The target is a DUF1330 domain-containing protein from Mycobacterium kubicae.

Target sequence: MSVYFVVNAAITNPGLLAEYMAEVAPVLSQIPCKVLVVDDDSEVIEGQPAGARTVILEFPSRQEFNEFYNSPQYEPLLGKRLAATEGFALLVSGLSADSSGPAPTT

Starting minibinder: GPEPEPDEDERYEEFRRAFVEAVERFRLGEMSAEEVGAELVEEYRRYGLSPEEFLAYMVAFFRLVIESKEQQQ

Predicted complex (target, then binder):
């Protein structure tokens, strides 16, 4: 089941975030993750986001996300990202991971 | 050539050249993504780009690394 890691944040330390981007690139390139969105100038349509940076990553499963997010390779990089930004992240399920989708409620 | 920079900042142009050269070496397999990233961090500190400009370059580098892997699959 595909899952999506969605980050929205304000950039509070662009230089530190730049270091994070350089360091995380090889980590993400070595796992079955698709980088769908990196947008540092997100347009607010409605509501109050944390900031202008939006990142969306697709993982084939929750297990593969957990293996990445909890890996020793990512742990120090997560520290950099969190120190460079103020925001939130969500892990969300895709609608059509198996084409049948969720069963209708009856 | 490309349009001149508004402020004619020679240090910015030197970083741009270092970026292009490092990316070329990455594409040729002469440097790993980790080695390029580390070198560009050192070049940033040497040339004194603004942190925002440095971030824009590192996002471009990030995209290149991701796309390179996808093209090899």
């Amino acid at each position: 089941m595909s899952v999506y890691f969605v980050v929205n944040a304000a950039i509070t330390n662009p230089g530190l975030l730049a270091e994070y981007m350089a360091e995380v690139a090889p980590v993400l390139s070595q796992i079955p993750c698709k980088v769908l969105v990196v947008d540092d100038d997100s347009e607010v349509i409605e509501g109050q986001p944390a900031g202008a940076r939006t990142v969306i990553l697709e993982f084939p499963s929750r297990q593969e996300f957990n293996e990445f997010y909890n890996s020793p390779q990512y742990e120090p990089l997560l520290g950099k990202r969190l120190a460079a930004t103020e925001g939130f992240a969500l892990l969300v399920s895709g609608l059509s991971a198996d084409s049948s989708g969720p069963a209708p409620t009856t | 050539g490309p349009e001149p920079e508004p402020d004619e900042d020679e240090r910015y142009e030197e970083f741009r050249r270092a970026f292009v050269e490092a990316v070329e070496r990455f594409r040729l397999g002469e440097m790993s993504a980790e080695e390029v990233g580390a070198e560009l961090v050192e070049e940033y500190r040497r040339y004194g780009l603004s942190p925002e400009e440095f971030l824009a370059y590192m996002v471009a580098f990030f995209r290149l690394v991701i796309e390179s892997k996808e093209q090899q699959q």

All structures and binding outcomes described here were predicted by computation, not measured.

## Candidate 1: E52Q, F54K, L55F, K69R

These mutations lay in helix 3 of the starting binder, the first incumbent. Glu52 had touched the target's Pro14, Phe54 its Ala18, and Leu55 its Ile11, Pro14, Leu17 and Ala18. Lys69 had hydrogen-bonded to the target backbone at Ser29 and Ile31.

Predicted binding was much weaker. Gln52 and Lys54 only grazed their partners, Phe55 traded the target's Pro14 for Asp40, and Arg69 kept the bond to Ser29 but not Ile31. Looser hydrophobic packing was a plausible cause.

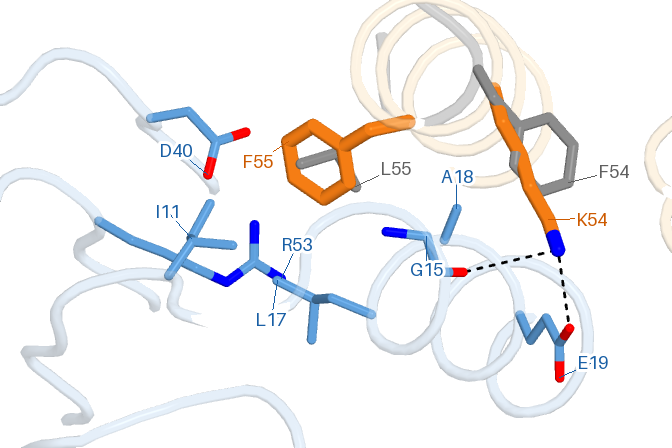
L55F and F54K near the target's Ile11, Leu17, Ala18 and Asp40, with old side chains gray, new ones orange and target residues blue. Dashes in these pictures mark polar contacts in a single prediction; the text counts only contacts that most of the models share.

## Candidate 2: F54L, L55R

The binder's Phe54 and Leu55 had together covered the target's Ala18, with Leu55 extending to Ile11, Pro14 and Leu17.

The pair was predicted to impair binding severely, and no reliable bound arrangement emerged. Arginine probably suited that nonpolar patch poorly, though losing the phenyl ring may also have mattered.

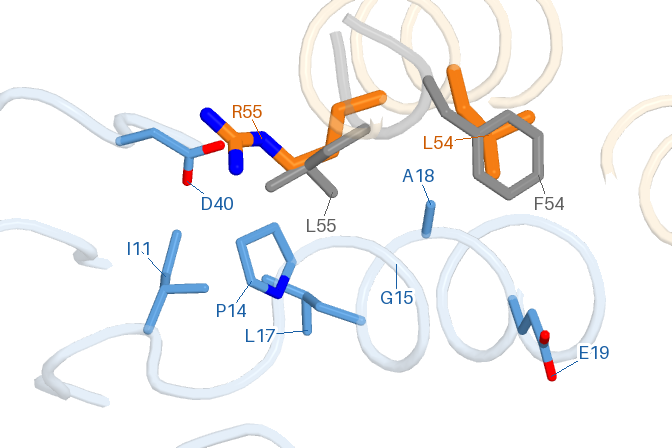
L55R and F54L beside the target's Pro14, Leu17 and Ala18.

## Candidate 3: F54H, I66A

Phe54 had rested on the target's Ala18, while Ile66, farther along binder helix 3, had spanned its Leu28, Ser29 and Val35.

Predicted binding weakened. His54 still met Ala18, but Ala66 reached only Val35, and the binder's Lys69 lost its bond to Ser29. Alanine was likely too short to cover this surface.

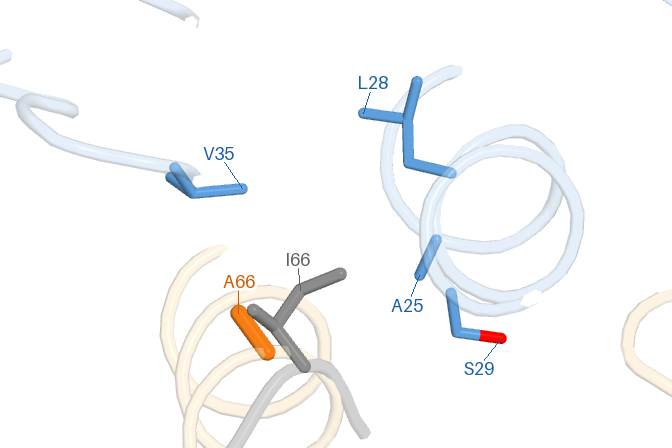
I66A with the target's Leu28, Ser29 and Val35.

## Candidate 4: E34Y, E52S, F54Y, V59F

Glu34, in binder helix 2, had lain against the target's Pro26. In helix 3, Glu52, Phe54 and Val59 had contacted its Pro14, Ala18 and Met21, respectively.

The result was far weaker predicted binding. Both tyrosines kept the old partners, Ser52 made no lasting contact, and Phe59 moved from the target's Met21 to Val38. Three new aromatic side chains may have been hard to accommodate.

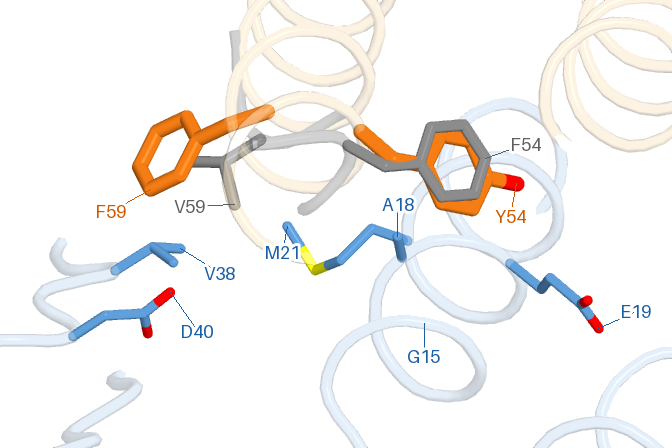
F54Y and V59F near the target's Ala18, Met21 and Val38.

## Candidate 5: G37A, R45K, F54M, M58L

In binder helix 2, Gly37 had skimmed the target's Ala22 and Arg45 had formed a salt bridge with its Glu19. Phe54 and Met58 had shared the target's Ala18, with Met58 also on Ala22.

These mutations were predicted to impair binding greatly. Ala37 settled against Ala22, and Met54 and Leu58 kept the old partners, but Lys45 hardly reached Glu19. The missing salt bridge was one likely cost, since lysine has less reach and fewer hydrogen-bond donors than arginine.

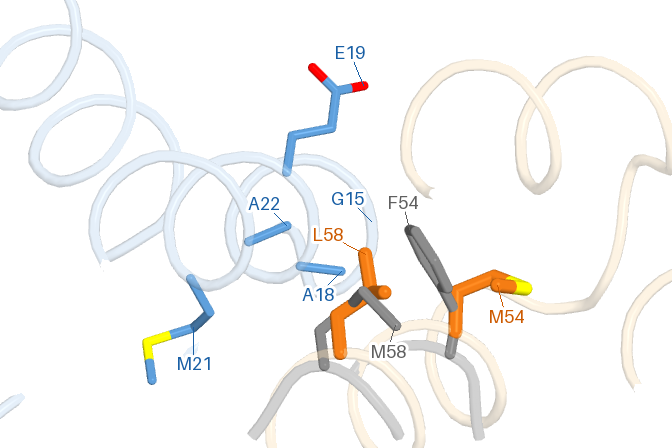
M58L and F54M facing the target's Ala18, Met21 and Ala22.

## Candidate 6: F54N, K69R

The binder's Phe54 had covered the target's Ala18, and Lys69 had bonded to the backbone of its Ser29 and Ile31.

Predicted binding was weaker. Arg69 found backbone bonds to the target's Leu28, Ile31 and Cys33, while Asn54 scarcely met Ala18. Those bonds apparently could not offset replacing a broad hydrophobic ring with a small polar group.

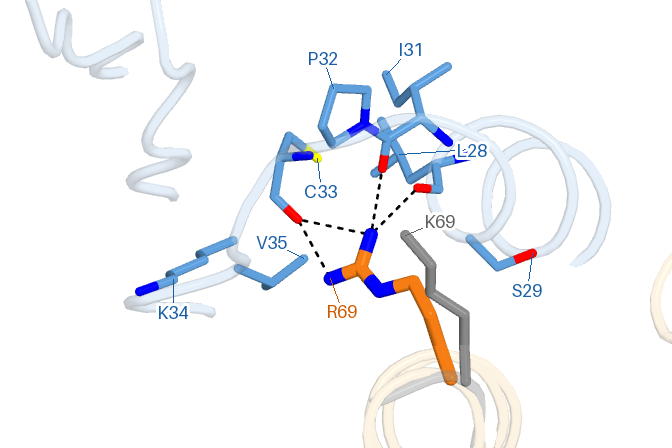
K69R alongside the target's Leu28, Ser29, Ile31 and Cys33.

## Candidate 7: A33T, K69Y

Ala33, in binder helix 2, had sat against the target's Pro26. Lys69 had leaned on its Ser29 while bonding to the nearby backbone.

Predicted binding fell sharply. Thr33 and Tyr69 still touched Pro26 and Ser29, but the backbone bonds vanished. The binder's Val41 and Val59 also left the target's Glu19 and Met21, suggesting that added bulk had disturbed the seating of both helices.

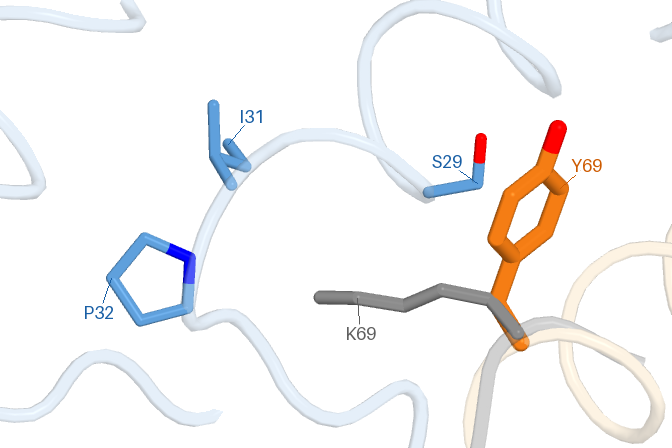
K69Y next to the target's Ser29, Ile31 and Pro32.

## Candidate 8: F54L, F61L, V65L, I66L

Four helix 3 residues became leucine. Phe54 had contacted the target's Ala18, Phe61 its Ala22, Val65 its Ala25, and Ile66 its Leu28, Ser29 and Val35.

Binding was predicted to be much weaker, and the binder shifted position. Leu54 stayed on Ala18, Leu61 lost steady contact, Leu65 only brushed Val35, and Leu66 kept Val35 alone. Helix 2 lost the target's Pro26 and its Glu19 salt bridge, while the binder's Phe19 and Phe26 moved into the interface. Side-chain shape seemed to matter as well as hydrophobicity.

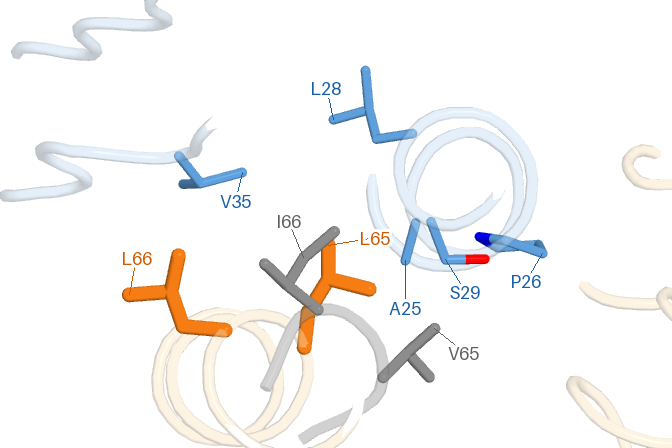
I66L and V65L near the target's Ala25, Leu28, Ser29 and Val35.

## Candidate 9: E53V, L55Y, A56R, V59L

In binder helix 3, Glu53 and Ala56 had made no steady target contact. Leu55 had covered the target's Ile11, Pro14, Leu17 and Ala18, and Val59 its Met21.

Predicted binding was essentially unchanged, so the incumbent stayed. Val53 and Arg56 remained off the target. Tyr55 kept Leu17 and Ala18 and hydrogen-bonded to the target's Asp40 and Arg53. Those bonds may have balanced the lost Ile11 and Pro14 packing, the faint contacts of Leu59 and the loss of Lys69's bond to Ser29.

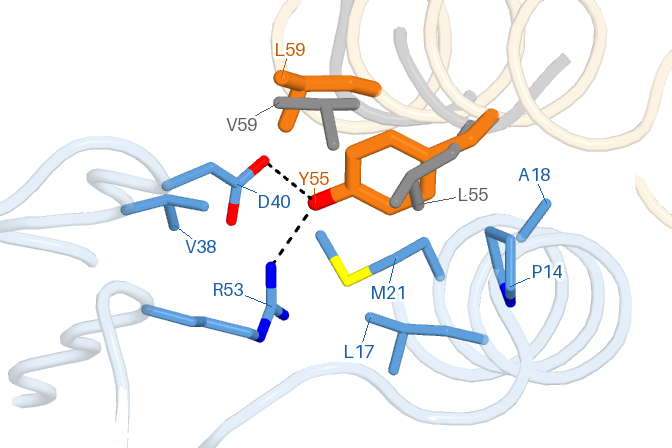
L55Y and V59L among the target's Leu17, Met21, Asp40 and Arg53.

## Candidate 10: M58I, F62M

The binder's Met58 had lain over the target's Ala18 and Ala22. Phe62 had filled a hydrophobic patch formed by the target's Met21, Val24, Ala25, Leu28, Val35 and Val38.

This combination was predicted to impair binding heavily. Ile58 swapped Ala18 for Met21, and Met62 no longer reached Val24, Leu28 or Val38. A slender, flexible methionine probably could not fill the space as the ring had.

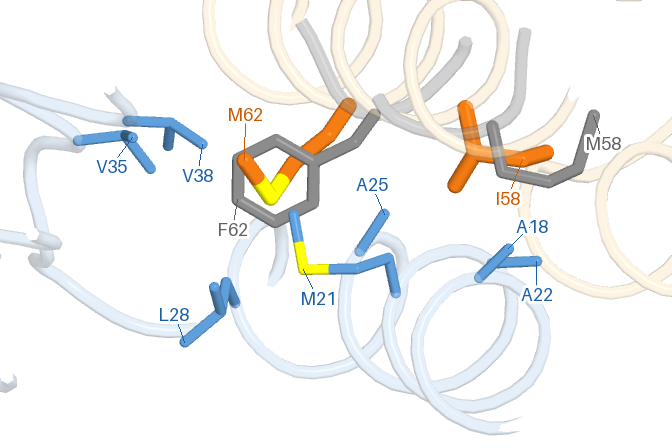
F62M and M58I against the target's Met21, Ala22, Ala25, Leu28 and Val35.

## Candidate 11: E43R, K69A

Glu43, in binder helix 2, had no stable target contact. Lys69 had supplied the hydrogen bonds to the target backbone at Ser29 and Ile31.

Predicted binding was stronger, and this candidate became the incumbent. Arg43 stayed off the target, and Ala69 touched Ser29 without those bonds. The binder's Phe62 gained the target's Leu57 and Ile66 its Ala25, while Val59 moved from Met21 to Val38 and Leu55 left Ile11. Helix-favoring alanine may have helped helix 3 settle, but the charge reversal at 43 could also have contributed.

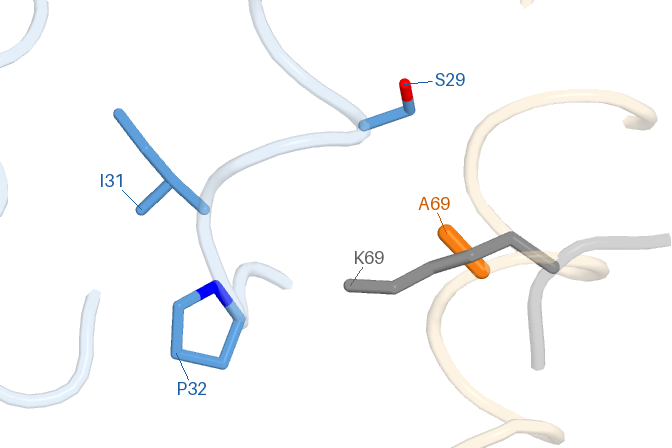
K69A beside the target's Ser29, Ile31 and Pro32.

## Candidate 12: M58L, Q73G

Met58 had bridged the target's Ala18 and Ala22, and the binder's C-terminal Gln73 had touched its Pro32.

Predicted binding dropped far below the incumbent's. Gly73 lost its contact. Leu58 kept both alanines and added the target's Met21, yet the binder's Phe61 left Ala22, Phe62 left Leu57 and Ile66 left Cys33. A branched side chain at 58 may have displaced its neighbors, although the terminal mutation was not tested separately.

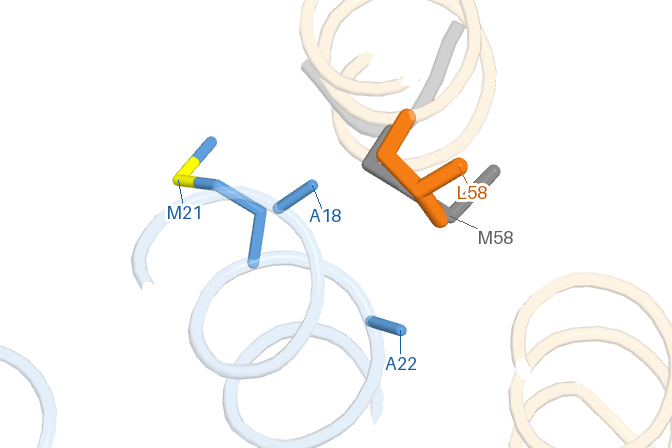
M58L with the target's Ala18, Met21 and Ala22.

## Candidate 13: A33S, E34Q, F61E, F62G

The binder's Ala33 and Glu34 had both met the target's Pro26. Phe61 had covered its Ala22, and Phe62 the hydrophobic patch around Met21, Leu28 and Val35.

Predicted binding was drastically weaker, with no dependable model of the complex. Removing both rings likely emptied the center of the interface. Glutamate also brought charge to a nonpolar contact, and glycine tends to destabilize helices.

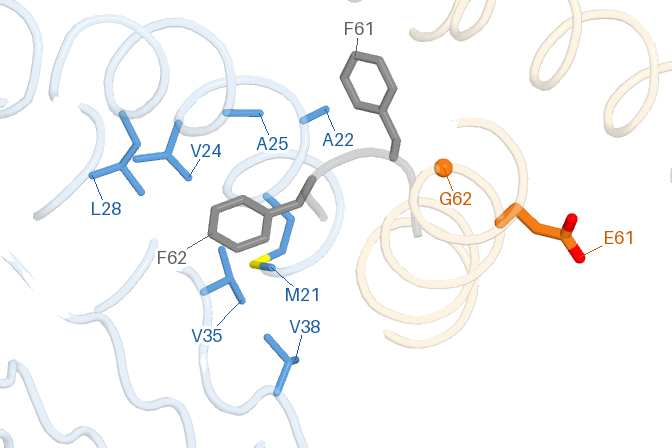
F62G and F61E, overlaid on the incumbent's pose, near the target's Met21, Ala22, Leu28 and Val35.

## Candidate 14: E3G, P4E, Y12E, V41I

Glu3 and Pro4, in the binder's N-terminal loop, and Tyr12, in helix 1, had no lasting target contacts. Val41, in helix 2, had rested on the target's Glu19.

The set was predicted to improve binding and was carried forward as the new incumbent. Ile41 touched both Glu19 and Glu23 of the target, and the binder's Val59 regained Met21, though Phe62 and Ile66 lost some contacts. Isoleucine's extra carbon plausibly reached more of the glutamates' nonpolar stems. The other three residues stayed off the target, but indirect effects remained possible.

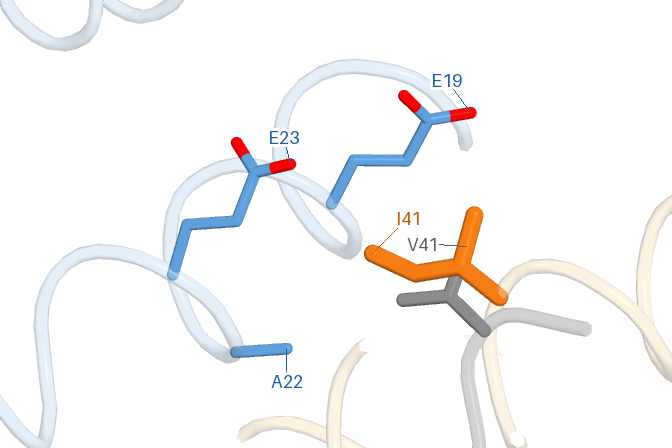
V41I facing the target's Glu19, Ala22 and Glu23.

## Candidate 15: L55Y, V59L

In this incumbent, Leu55 had contacted the target's Pro14, Leu17 and Ala18, and Val59 its Met21.

Predicted binding held about level, and neither mutation was kept. Tyr55 again hydrogen-bonded to the target's Asp40 and Arg53, while Leu59 made only glancing contacts. Both Tyr55 and the binder's Glu52 lost Pro14. As in candidate 9, polar bonds seemed to replace packing in an even trade.

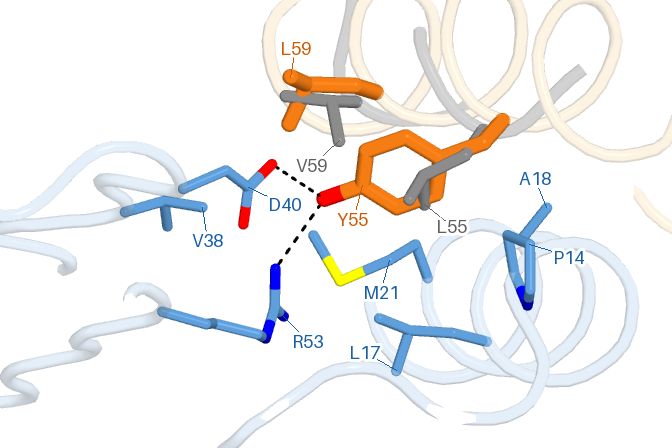
L55Y and V59L near the target's Pro14, Met21, Asp40 and Arg53.

## Candidate 16: A33S, I41M, F54L, F61Y

The binder's Ala33 had touched the target's Pro26, Ile41 its Glu19 and Glu23, Phe54 its Ala18, and Phe61 its Ala22.

A large loss of binding was predicted. Ser33, Leu54 and Tyr61 kept the old partners, but Met41 lost Glu23. The binder's Arg45 moved away from the like-charged target Lys80 but also lost its Glu19 salt bridge. A looser hold by helix 2 may have explained part of the drop.

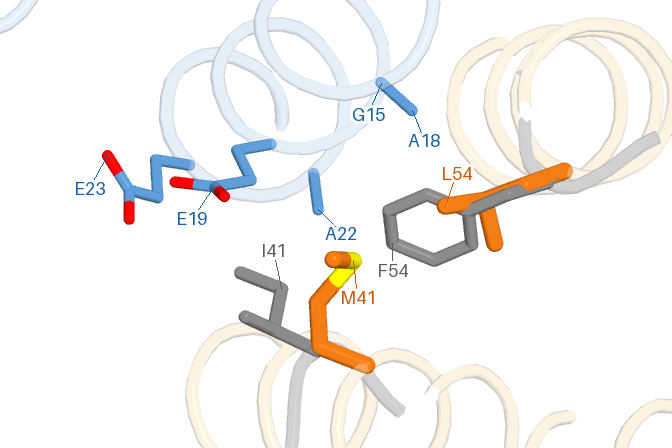
I41M and F54L beside the target's Ala18, Glu19 and Glu23.

## Candidate 17: F61L, F62D

The binder's Phe61 had lain on the target's Ala22, and Phe62 among its Met21, Val24, Ala25, Leu28 and Val35.

Much weaker binding was predicted. Leu61 made no steady contact, and Asp62 retained only Met21 and Ala25. Placing a short, charged side chain against this hydrophobic patch probably cost both packing and the energy of stripping away its water.

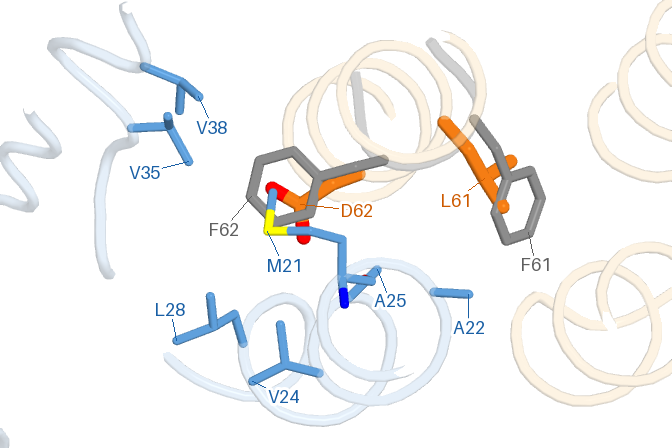
F62D and F61L with the target's Met21, Ala22, Ala25, Leu28 and Val35.

## Candidate 18: R27L, E34A

Arg27, in binder helix 1, had made no consistent target contact. Glu34 had touched the target's Pro26 and hydrogen-bonded to its Gln30.

Predicted binding was about the same, leaving the incumbent in place. Leu27 stayed off the target, and Ala34 kept Pro26 without the hydrogen bond. That bond may have been worth little, or was offset by new packing, such as the binder's Ile41 on the target's Ala22.

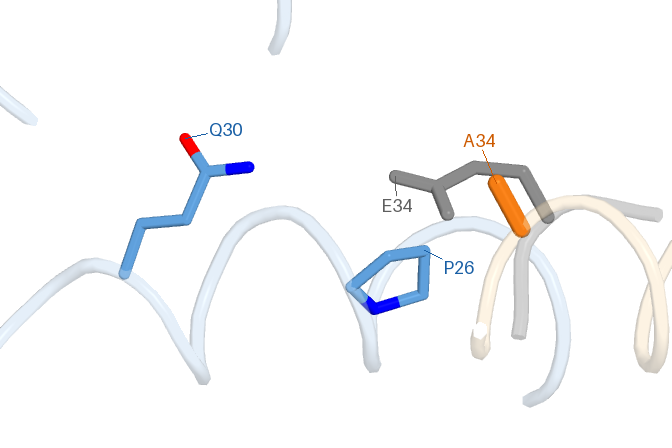
E34A next to the target's Pro26 and Gln30.

## What the predictions favored

The best design was candidate 14, which carried E3G, P4E, Y12E, V41I, E43R and K69A. Its interface was modelled confidently, and its predicted binding was stronger than the starting binder's.

Final sequence: GPGEEPDEDEREEEFRRAFVEAVERFRLGEMSAEEVGAELIERYRRYGLSPEEFLAYMVAFFRLVIESAEQQQ

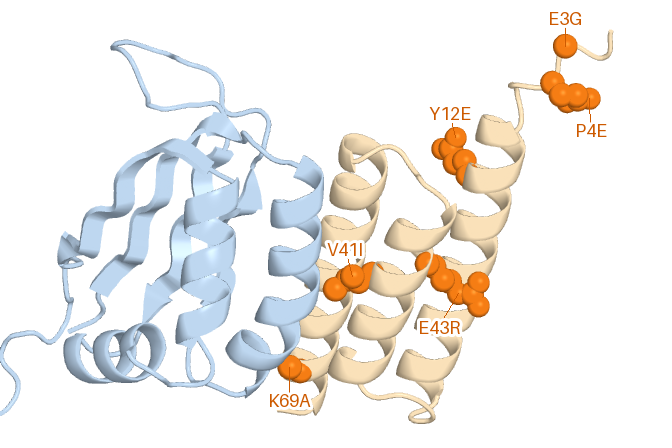
The whole final complex, with the target pale blue, the binder pale orange and side chains that differ from the start as orange spheres.

No mutation was tested alone, so these preferences were inferences. The predictions favored a hydrophobic face on binder helix 3, centered on Phe62 in the target's Met21, Val24, Ala25, Leu28 and Val35 patch. Phe54, Met58 and Phe61 covered the target's Ala18 and Ala22, Val65 its Ala25, and Ile66 its Leu28, Ser29 and Val35. Every candidate that replaced one of these six binder residues had weaker predicted binding, even when the replacement was hydrophobic.

In helix 2, the predictions favored a small Ala33 against the target's Pro26, Ile41 across its Glu19 and Glu23, and Arg45 salt-bridged to Glu19. The edges allowed more freedom. Binder position 34 tolerated alanine, 55 accepted tyrosine alongside Leu59, and 69 did well as alanine without hydrogen bonds to the target backbone.

The changes to avoid were shrinking the central aromatic side chains, putting charge against the nonpolar patches, adding bulk at binder positions 33 and 69 together, and breaking the Glu19 salt bridge. Extra hydrogen bonds at the edges never brought a clear predicted gain.